Biochemist: The target is a DUF3263 domain-containing protein from Rhodococcus.

Target sequence: MDSYEEALLDFALRWSGYGGGEDFIFTEFGIPPTTFYQRVLDLVEKRFATLLDTPTREHLRRHCVAKLDCPPMMA

Starting antibody Fv, numbered sequentially along each chain: VH: EVQLVESGGGLVQPGRSLKLSCLASGSSLGIYWMKWIRQAPGKGLEWVASISRAGSYIYYADTVKGRFTISRDNARNTLYLQMTSLRSEDTALYYCAAETPWSPYNLLSFWGPGTVVTVSS VL: EIVLTQSPTTMAASPGEKVTLNCLASSSVKYMTWYQQKSGASPKLWIYGTSNLASGVPNRFSGSGSGTSYSLAISSMEAEDVATYYCLHDSSRSPYTFGAGTKLELK

The two are predicted to dock like this:
Amino acid sequence: MDSYEEALLDFALRWSGYGGGEDFIFTEFGIPPTTFYQRVLDLVEKRFATLLDTPTREHLRRHCVAKLDCPPMMA
Amino acid sequence: EVQLVESGGGLVQPGRSLKLSCLASGSSLGIYWMKWIRQAPGKGLEWVASISRAGSYIYYADTVKGRFTISRDNARNTLYLQMTSLRSEDTALYYCAAETPWSPYNLLSFWGPGTVVTVSS
Amino acid sequence: EIVLTQSPTTMAASPGEKVTLNCLASSSVKYMTWYQQKSGASPKLWIYGTSNLASGVPNRFSGSGSGTSYSLAISSMEAEDVATYYCLHDSSRSPYTFGAGTKLELK
């Protein structure tokens, strides 16, 4: 896990119980929230660098999936 | 609820080296930012060093830069502090502490009982 | 570097008295964290985010402040509140700076 990947994971862990921190994602990472959640989801599912125990990994996976599945706003 | 136990403290002469260990149980060390905090006899708390969950980010107090090295072995659930060029001012009780992993605040929620380092000629 | 100045250095209070401990930062910070340490014990997280009580902290404790001036208050002193209280700020994710502590004693 490189420093960028660790920073993504750290942010997701800190904010997942506090509404996800979406307002700060662009300031911290320079990317849209959808890109952020996709990258965290990839880390959780595909890499040994998920140093997390199974409950924590599943929590983050569900958090990211929920954020990626957010329905669009109706006009 | 991680439990932390420090070891490796002792009496050493100035200029010598000592390596402290902190063993975690009850939880995987890898989900925690970890810190060493020290307390000289009768004095306040002083932050010494910090290391991120995977070890990518490491920070030291100015008083220990170049002499102390924080490291971690997540597979062994252990945090380390390698101390070199020890001085009498380094005499303290050394705590390892873990941050709550789930908070935007940097909260030291879990502490060990500490290990005593005495640097005396 | 932010310097935290705690006052008073030592305070004594009788049971039932209101207690206020102060922490002054050398420049503005967003929030303050407080730790309690009883003699012979490891520190405990006490108050975070300026005003949030940590788990198990009695409701007689409160935290307040903004900018450079922060305080921890006890509405009614009890004997179990005898401890040293440290303020801590985090103006970034990495460095920690503790105040020198206020020792609270029973009068």
């Amino acid at each position: 896990m490189d420093s960028y990947e660790e920073a993504l994971l750290d942010f997701a862990l800190r904010w997942s119980g506090y509404g996800g921190g979406e307002d700060f994602i662009f300031t911290e990472f320079g990317i849209p929230p959808t890109t952020f959640y996709q990258r965290v989801l990839d880390l959780v599912e595909k890499r040994f660098a998920t140093l997390l125990d199974t409950p924590t990994r599943e929590h983050l996976r569900r958090h990211c999936v929920a954020k990626l599945d957010c329905p669009p706003m109706m006009a | 609820e991680v439990q932390l136990v420090e070891s490796g403290g002792g009496l050493v002469q100035p200029g010598r080296s000592l390596k402290l260990s902190c063993l975690a149980s009850g939880s995987s060390l890898g989900i925690y930012w970890m810190k060493w905090i020290r307390q000289a006899p009768g004095k306040g708390l002083e932050w010494v060093a910090s290391i991120s969950r995977a070890g990518s980010y490491i920070y030291y107090a100015d008083t220990v830069k170049g002499r102390f090295t924080i490291s971690r072995d997540n597979a062994r659930n252990t945090l380390y502090l390698q101390m070199t060029s020890l001085r009498s001012e380094d005499t303290a009780l050394y705590y390892c502490a873990a941050e709550t992993p789930w908070s935007p605040y940097n909260l030291l929620s879990f502490w060990g009982p500490g290990t005593v380092v005495t640097v005396s000629s | 570097e932010i310097v935290l100045t705690q006052s008073p250095t030592t305070m004594a209070a009788s049971p039932g008295e209101k207690v206020t401990l102060n922490c002054l930062a050398s420049s503005s910070v967003k929030y303050m964290t407080w730790y309690q340490q009883k003699s012979g014990a490891s520190p405990k997280l006490w108050i975070y985010g300026t005003s949030n009580l940590a788990s198990g902290v009695p409701n007689r404790f409160s935290g307040s402040g903004s900018g450079t001036s922060y305080s921890l208050a006890i509405s009614s002193m009890e004997a179990e509140d005898v401890a040293t209280y440290y303020c801590l700020h985090d103006s970034s994710r990495s460095p920690y700076t503790f105040g020198a502590g206020t020792k609270l004693e029973l009068k």

Structural biologist: However plausible, the structures and binding effects here are computed predictions, not measurements.

Biochemist: What does the first step, VH W33->L in CDR-H1, do?

Structural biologist: Predicted binding is far weaker. The tryptophan hydrogen-bonds to target D10, which a leucine side chain cannot do. That explanation is an inference, since the variant has no reliable pose.

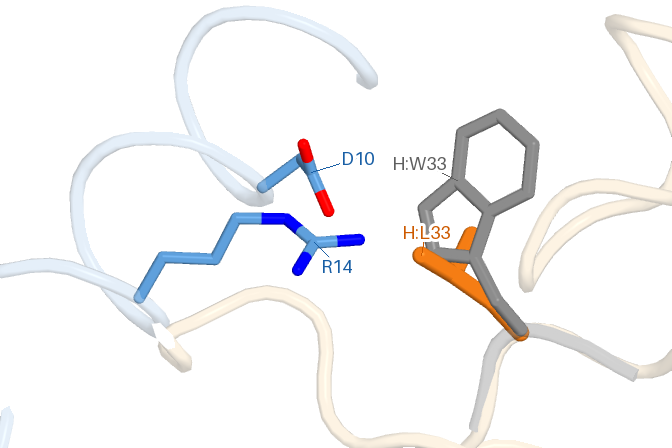
VH W33->L overlaid on the starting pose near target D10 and R14, with the old side chain gray, the new one orange and target residues blue. The close-ups each come from a single predicted structure, whose polar contacts are dashed; only those that persist from model to model count as bonds in the text.

Biochemist: And VH A54->P, in CDR-H2?

Structural biologist: It comes out far behind in the prediction. The alanine rests against target E6 and hydrogen-bonds to it through its backbone. The variant's placement is uncertain, but proline lacks the amide hydrogen such a bond needs.

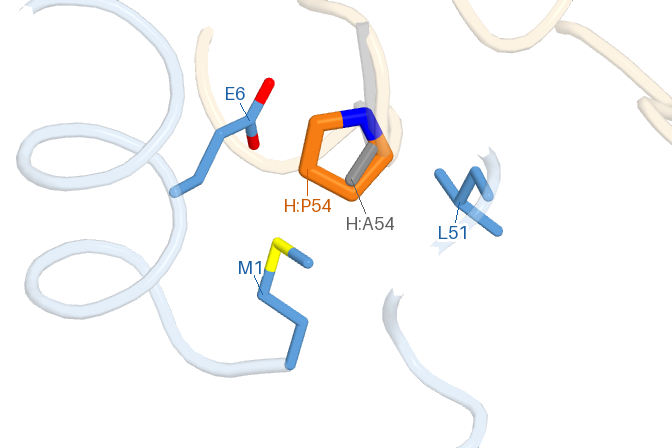
VH A54->P overlaid on the starting pose, with target M1, E6 and L51.

Biochemist: What about its neighbor, VH G55->R?

Structural biologist: Predicted affinity is much lower. The glycine only grazes target E6, and no dependable pose emerges with arginine, so contacts don't explain this. Perhaps the loop needs glycine's small size or backbone freedom.

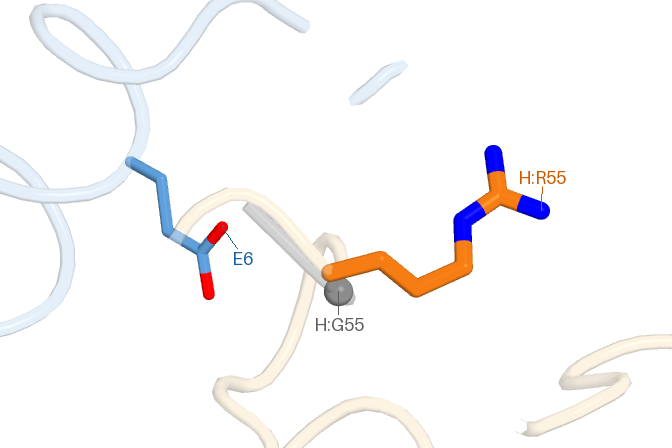
VH G55->R overlaid on the starting pose beside target E6.

Biochemist: How does VH A54->D fare?

Structural biologist: It is predicted to impair binding severely. There is no trustworthy pose, but aspartate would bring a negative charge beside target E6, where alanine fits closely. Repulsion or crowding is plausible.

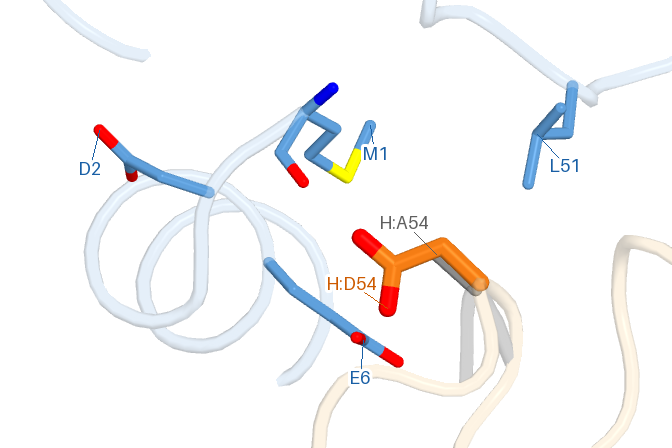
VH A54->D overlaid on the starting pose, with target M1, D2, E6 and L51.

Biochemist: In CDR-H3, what happens with VH N106->I?

Structural biologist: It is far inferior by the score. Asparagine hydrogen-bonds to target R14, and isoleucine has no polar group to take over. That may be the cause, though the variant cannot be placed reliably.

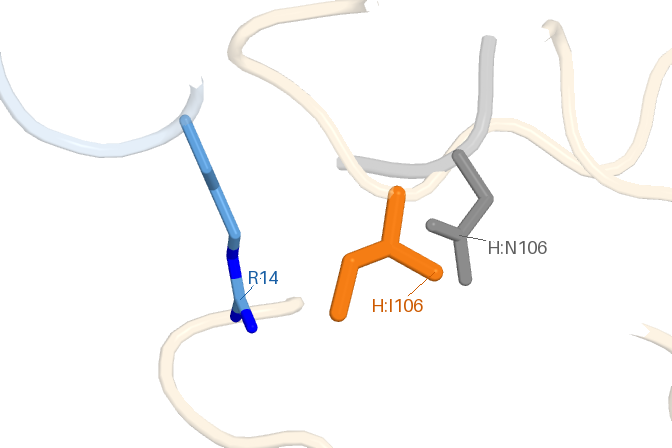
VH N106->I beside target R14.

Biochemist: And VH S56->G, S103->A and N106->F together?

Structural biologist: Predicted binding is much weaker. Originally, VH S56 touches target S3 and hydrogen-bonds to target E6, while VH N106 and the VH S103 backbone bond to target R14. All three replacements remove polar groups, but with no settled pose and none isolated, the blame cannot be assigned.

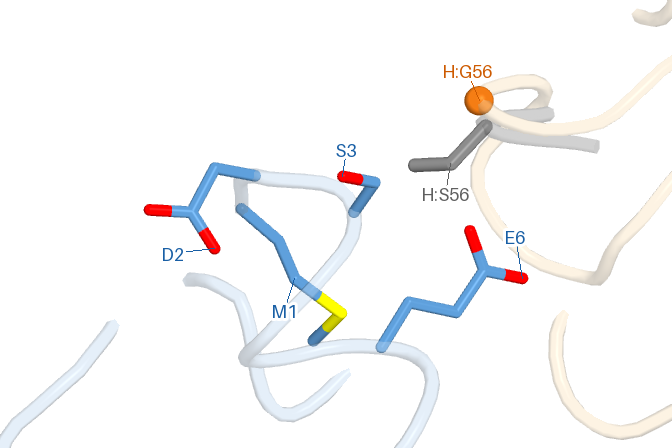
VH S56->G overlaid on the starting pose, with target M1, D2, S3 and E6.

Biochemist: What does VH Y57->N do?

Structural biologist: Predicted affinity is lower, so the starting design remains the current lead. Like tyrosine, asparagine lies against target S3 and bonds to its backbone. VH S56 gains a bond to the target M1 backbone, while VH R53 loses its packing against target D10. The ring may help seat the whole loop.

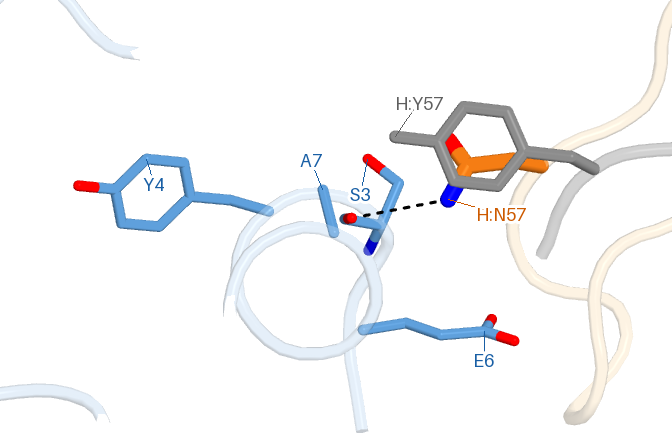
VH Y57->N with target S3, Y4, E6 and A7.

Biochemist: How about combining VH S28->T, G30->F and S56->Y?

Structural biologist: That comes out ahead in the prediction and becomes the current lead. VH positions 28 and 30 previously only brush target L51. Now the threonine bonds to that residue's backbone and meets target L52, while the phenylalanine covers a hydrophobic patch of target M1, L9, L51 and L52.

The tyrosine gives up serine's side-chain bond to target E6 but keeps the backbone one. It also spreads across target M1, D2, S3 and E6 and bonds to the M1 backbone, and VH Y57 gains contact with target E6. Broader coverage probably helps, though no single replacement can take the credit.

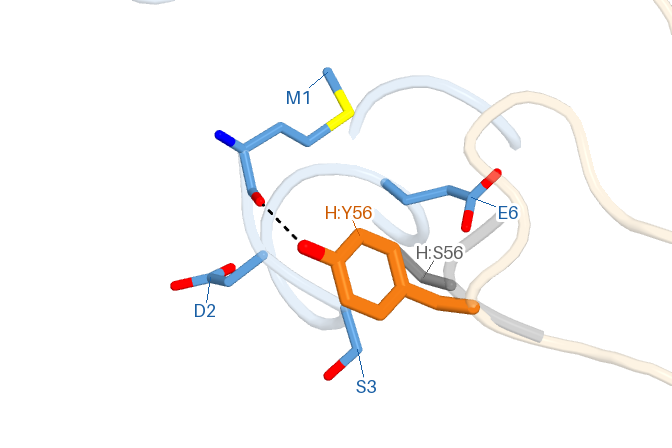
VH S56->Y with target M1, D2, S3 and E6.

Biochemist: From that design, what does VH P104->L do?

Structural biologist: It is predicted to impair binding greatly. Proline nestles against target W15 and Y18, and aromatic faces suit its compact ring. Leucine yields no convincing pose, suggesting that hydrophobicity alone is insufficient.

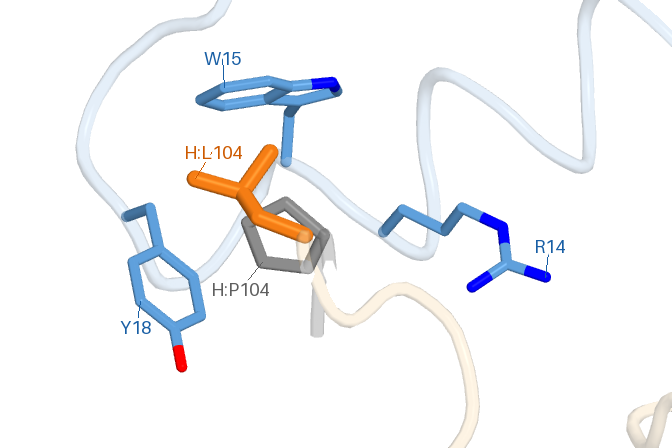
VH P104->L overlaid on the current lead's pose, with target R14, W15 and Y18.

Biochemist: And a smaller residue, VH P104->S?

Structural biologist: Predicted affinity is again far lower. The pose is uncertain, but serine is unlikely to crowd the target's aromatic pair. Losing proline's nonpolar ring or its backbone restraint seems more likely.

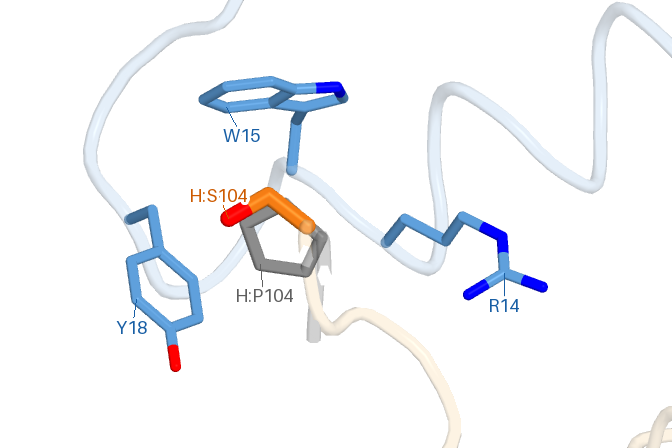
VH P104->S overlaid on the current lead's pose, with target R14, W15 and Y18.

Biochemist: What happens with VH F30->S?

Structural biologist: Predicted binding is about unchanged, and the current lead keeps phenylalanine. Serine gives up target M1, L9 and L52, but still touches target L51 and adds a bond to its backbone, while VH T28 reaches target D53. These gains may compensate, so the large ring appears dispensable.

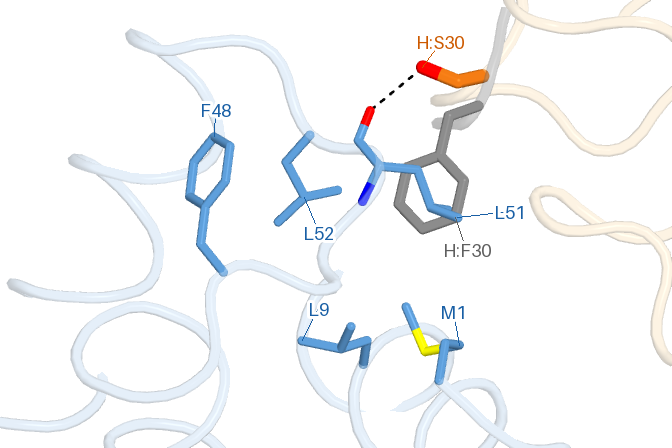
VH F30->S with target M1, L9, F48, L51 and L52.

Biochemist: And VH R53->Y?

Structural biologist: It falls far behind in the prediction. Arginine forms a salt bridge with target D10, despite the like charge of target R14 nearby. Tyrosine still contacts target D10 and L13, but offers D10 only a hydrogen bond. Backbone bonds from VH positions 53 and 56 to target E6 also disappear, as does VH A54's packing there. New contacts from VH P101 to target L13 and R14 apparently cannot compensate.

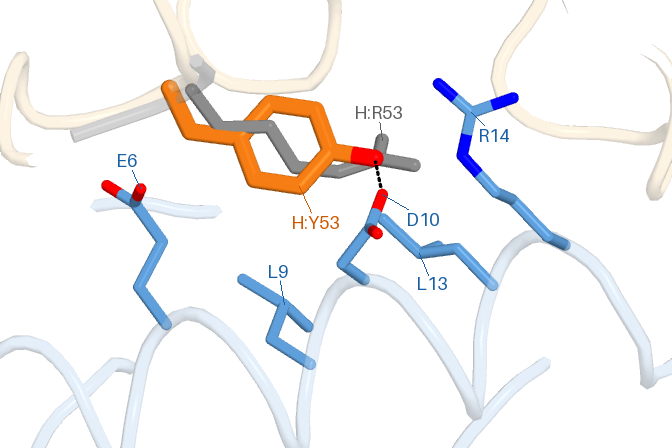
VH R53->Y with target E6, L9, D10, L13 and R14.

Biochemist: What about an aromatic replacement, VH P104->Y?

Structural biologist: Predicted binding is far weaker. Tyrosine could in principle stack with target W15 and Y18, yet no reliable pose results. Together with leucine and serine, this suggests that proline's particular shape or rigidity matters.

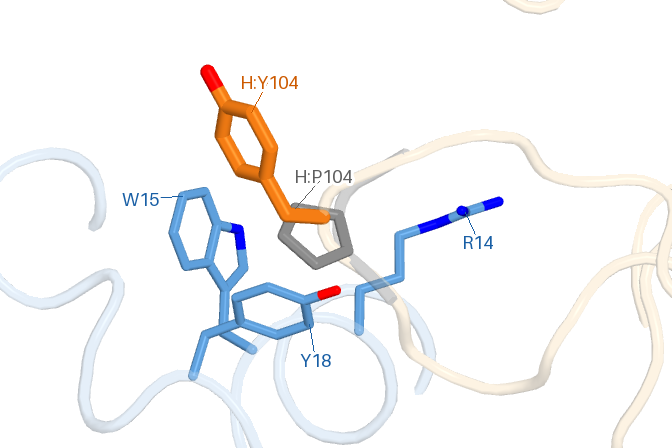
VH P104->Y overlaid on the current lead's pose, with target R14, W15 and Y18.

Biochemist: How does VH Y57->I compare?

Structural biologist: By the score, it is greatly inferior. Isoleucine loses the bond and packing with target S3 and scarcely reaches target E6. VH R53 and Y56 lose their backbone bonds to that glutamate too, although VH S103 gains contact with target Y18. Asparagine keeps the target S3 bond and costs less in the starting design, so that bond may anchor the loop.

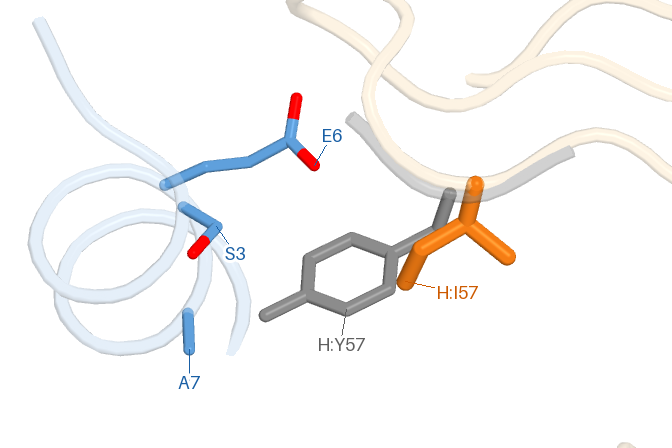
VH Y57->I with target S3, E6 and A7.

Biochemist: What comes of VH F30->L, R53->H and Y56->G together?

Structural biologist: Predicted affinity is much lower. Leucine keeps the hydrophobic patch except target L9. Histidine hydrogen-bonds to target D10 without the salt bridge and loses target E6 and L13. Glycine retains only the backbone bond to target E6, and VH Y57 loses its bond to target S3. A loosened CDR-H2 is plausible, but the effects cannot be separated.

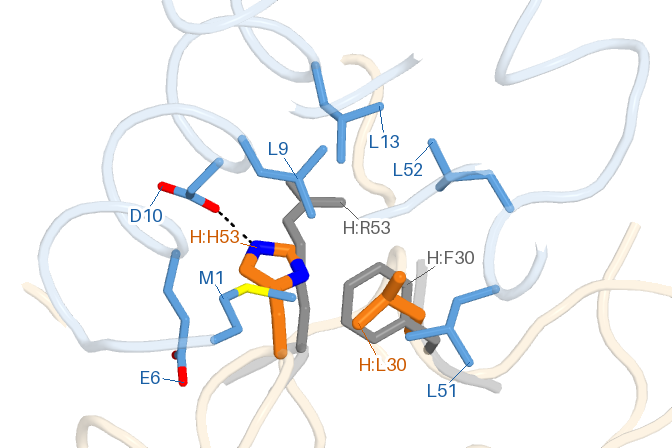
VH R53->H and F30->L with target M1, E6, L9, D10, L13, L51 and L52.

Biochemist: And VH T28->V, F30->W and W33->E?

Structural biologist: The combination is predicted to impair binding sharply. Valine loses threonine's hold on target L51 and L52, though the new tryptophan makes similar contacts. Glutamate forms a salt bridge with target R14, which also gains a bond from the VH Y105 backbone. However, it replaces a hydrogen-bond donor to target D10 with a like charge. That repulsion is a reasonable suspect, though not isolated here.

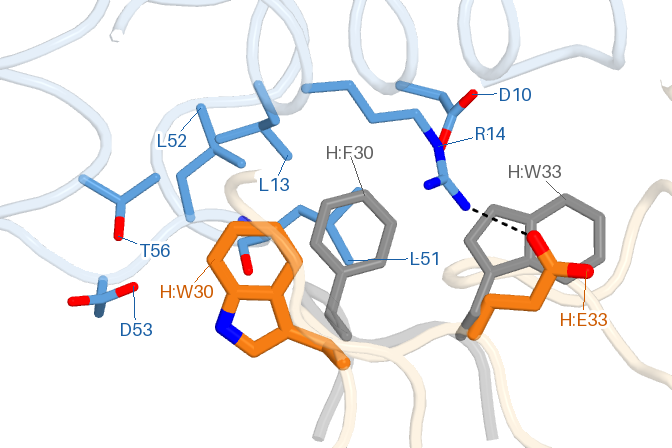
VH F30->W and W33->E with target D10, R14, L51, L52 and their neighbors.

Biochemist: What does VH W102->L do?

Structural biologist: Predicted binding is stronger, making this the current lead. The tryptophan sits against target L13 and T56 in the starting design, but by this step only skims target L13, R14 and Y18. Leucine settles against target L13, so the smaller aliphatic side chain may fit that surface better.

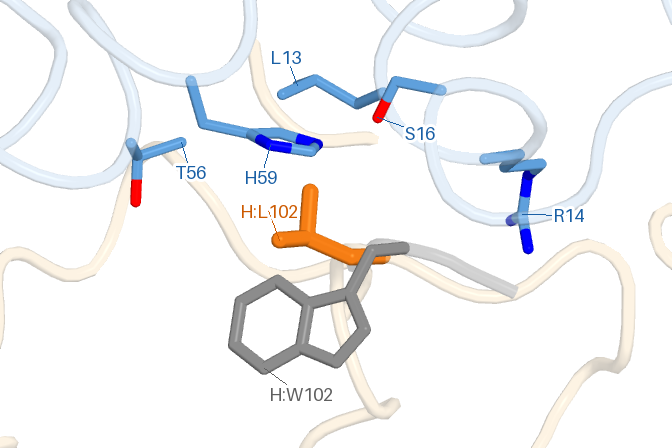
VH W102->L with target L13, R14, S16, T56 and H59.

Biochemist: And VH F30->I on that background?

Structural biologist: It comes out behind in the prediction, so phenylalanine stays. Of the hydrophobic patch, isoleucine keeps only target L51, while VH A54 gains target M1 and VH L102 gains target H59. Lost packing alone cannot explain it, given the serine result. Perhaps isoleucine supplies neither phenylalanine's reach nor serine's hydrogen bond.

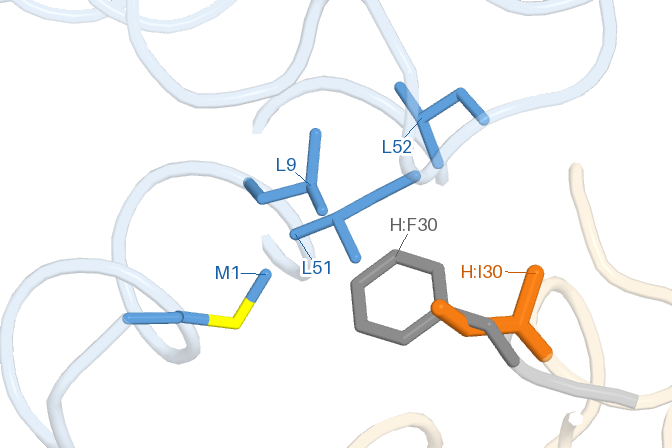
VH F30->I with target M1, L9, L51 and L52.

Biochemist: Which design is best overall?

Structural biologist: The one carrying VH S28->T, G30->F, S56->Y and W102->L, with VL unchanged. Its predicted affinity is higher than the starting design's, and its interface is confidently modelled.

Final sequence: VH: EVQLVESGGGLVQPGRSLKLSCLASGSTLFIYWMKWIRQAPGKGLEWVASISRAGYYIYYADTVKGRFTISRDNARNTLYLQMTSLRSEDTALYYCAAETPLSPYNLLSFWGPGTVVTVSS VL: EIVLTQSPTTMAASPGEKVTLNCLASSSVKYMTWYQQKSGASPKLWIYGTSNLASGVPNRFSGSGSGTSYSLAISSMEAEDVATYYCLHDSSRSPYTFGAGTKLELK

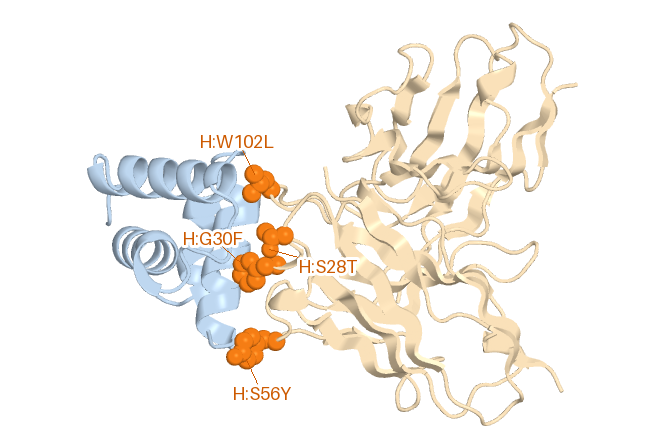
The whole final complex, with the target pale blue, the binder pale orange and side chains that differ from the start as orange spheres.

Biochemist: So what does this target want from a binder?

Structural biologist: The predictions favor a VH interface built around target E6, D10 and R14. Target E6 takes hydrogen bonds from VH S52 and the backbone of VH R53, A54 and Y56, with small residues preferred at VH 54 and 55. Target D10 suits a positive partner, VH R53, and a donor, VH W33. Target R14 pairs with acidic VH E99, polar VH N106 and the VH S103 backbone.

Around that core, they favor tyrosines at VH 56 and 57 against the target's N-terminus, proline at VH 104 against target W15 and Y18, and leucine at VH 102 against target L13. VH 30 accepts either far-reaching phenylalanine or hydrogen-bonding serine.

They argue against acids beside target E6 or D10, proline at VH 54, isoleucine at VH 30 or 57, aliphatic side chains at VH 33 or 106, and giving up VH R53 or P104.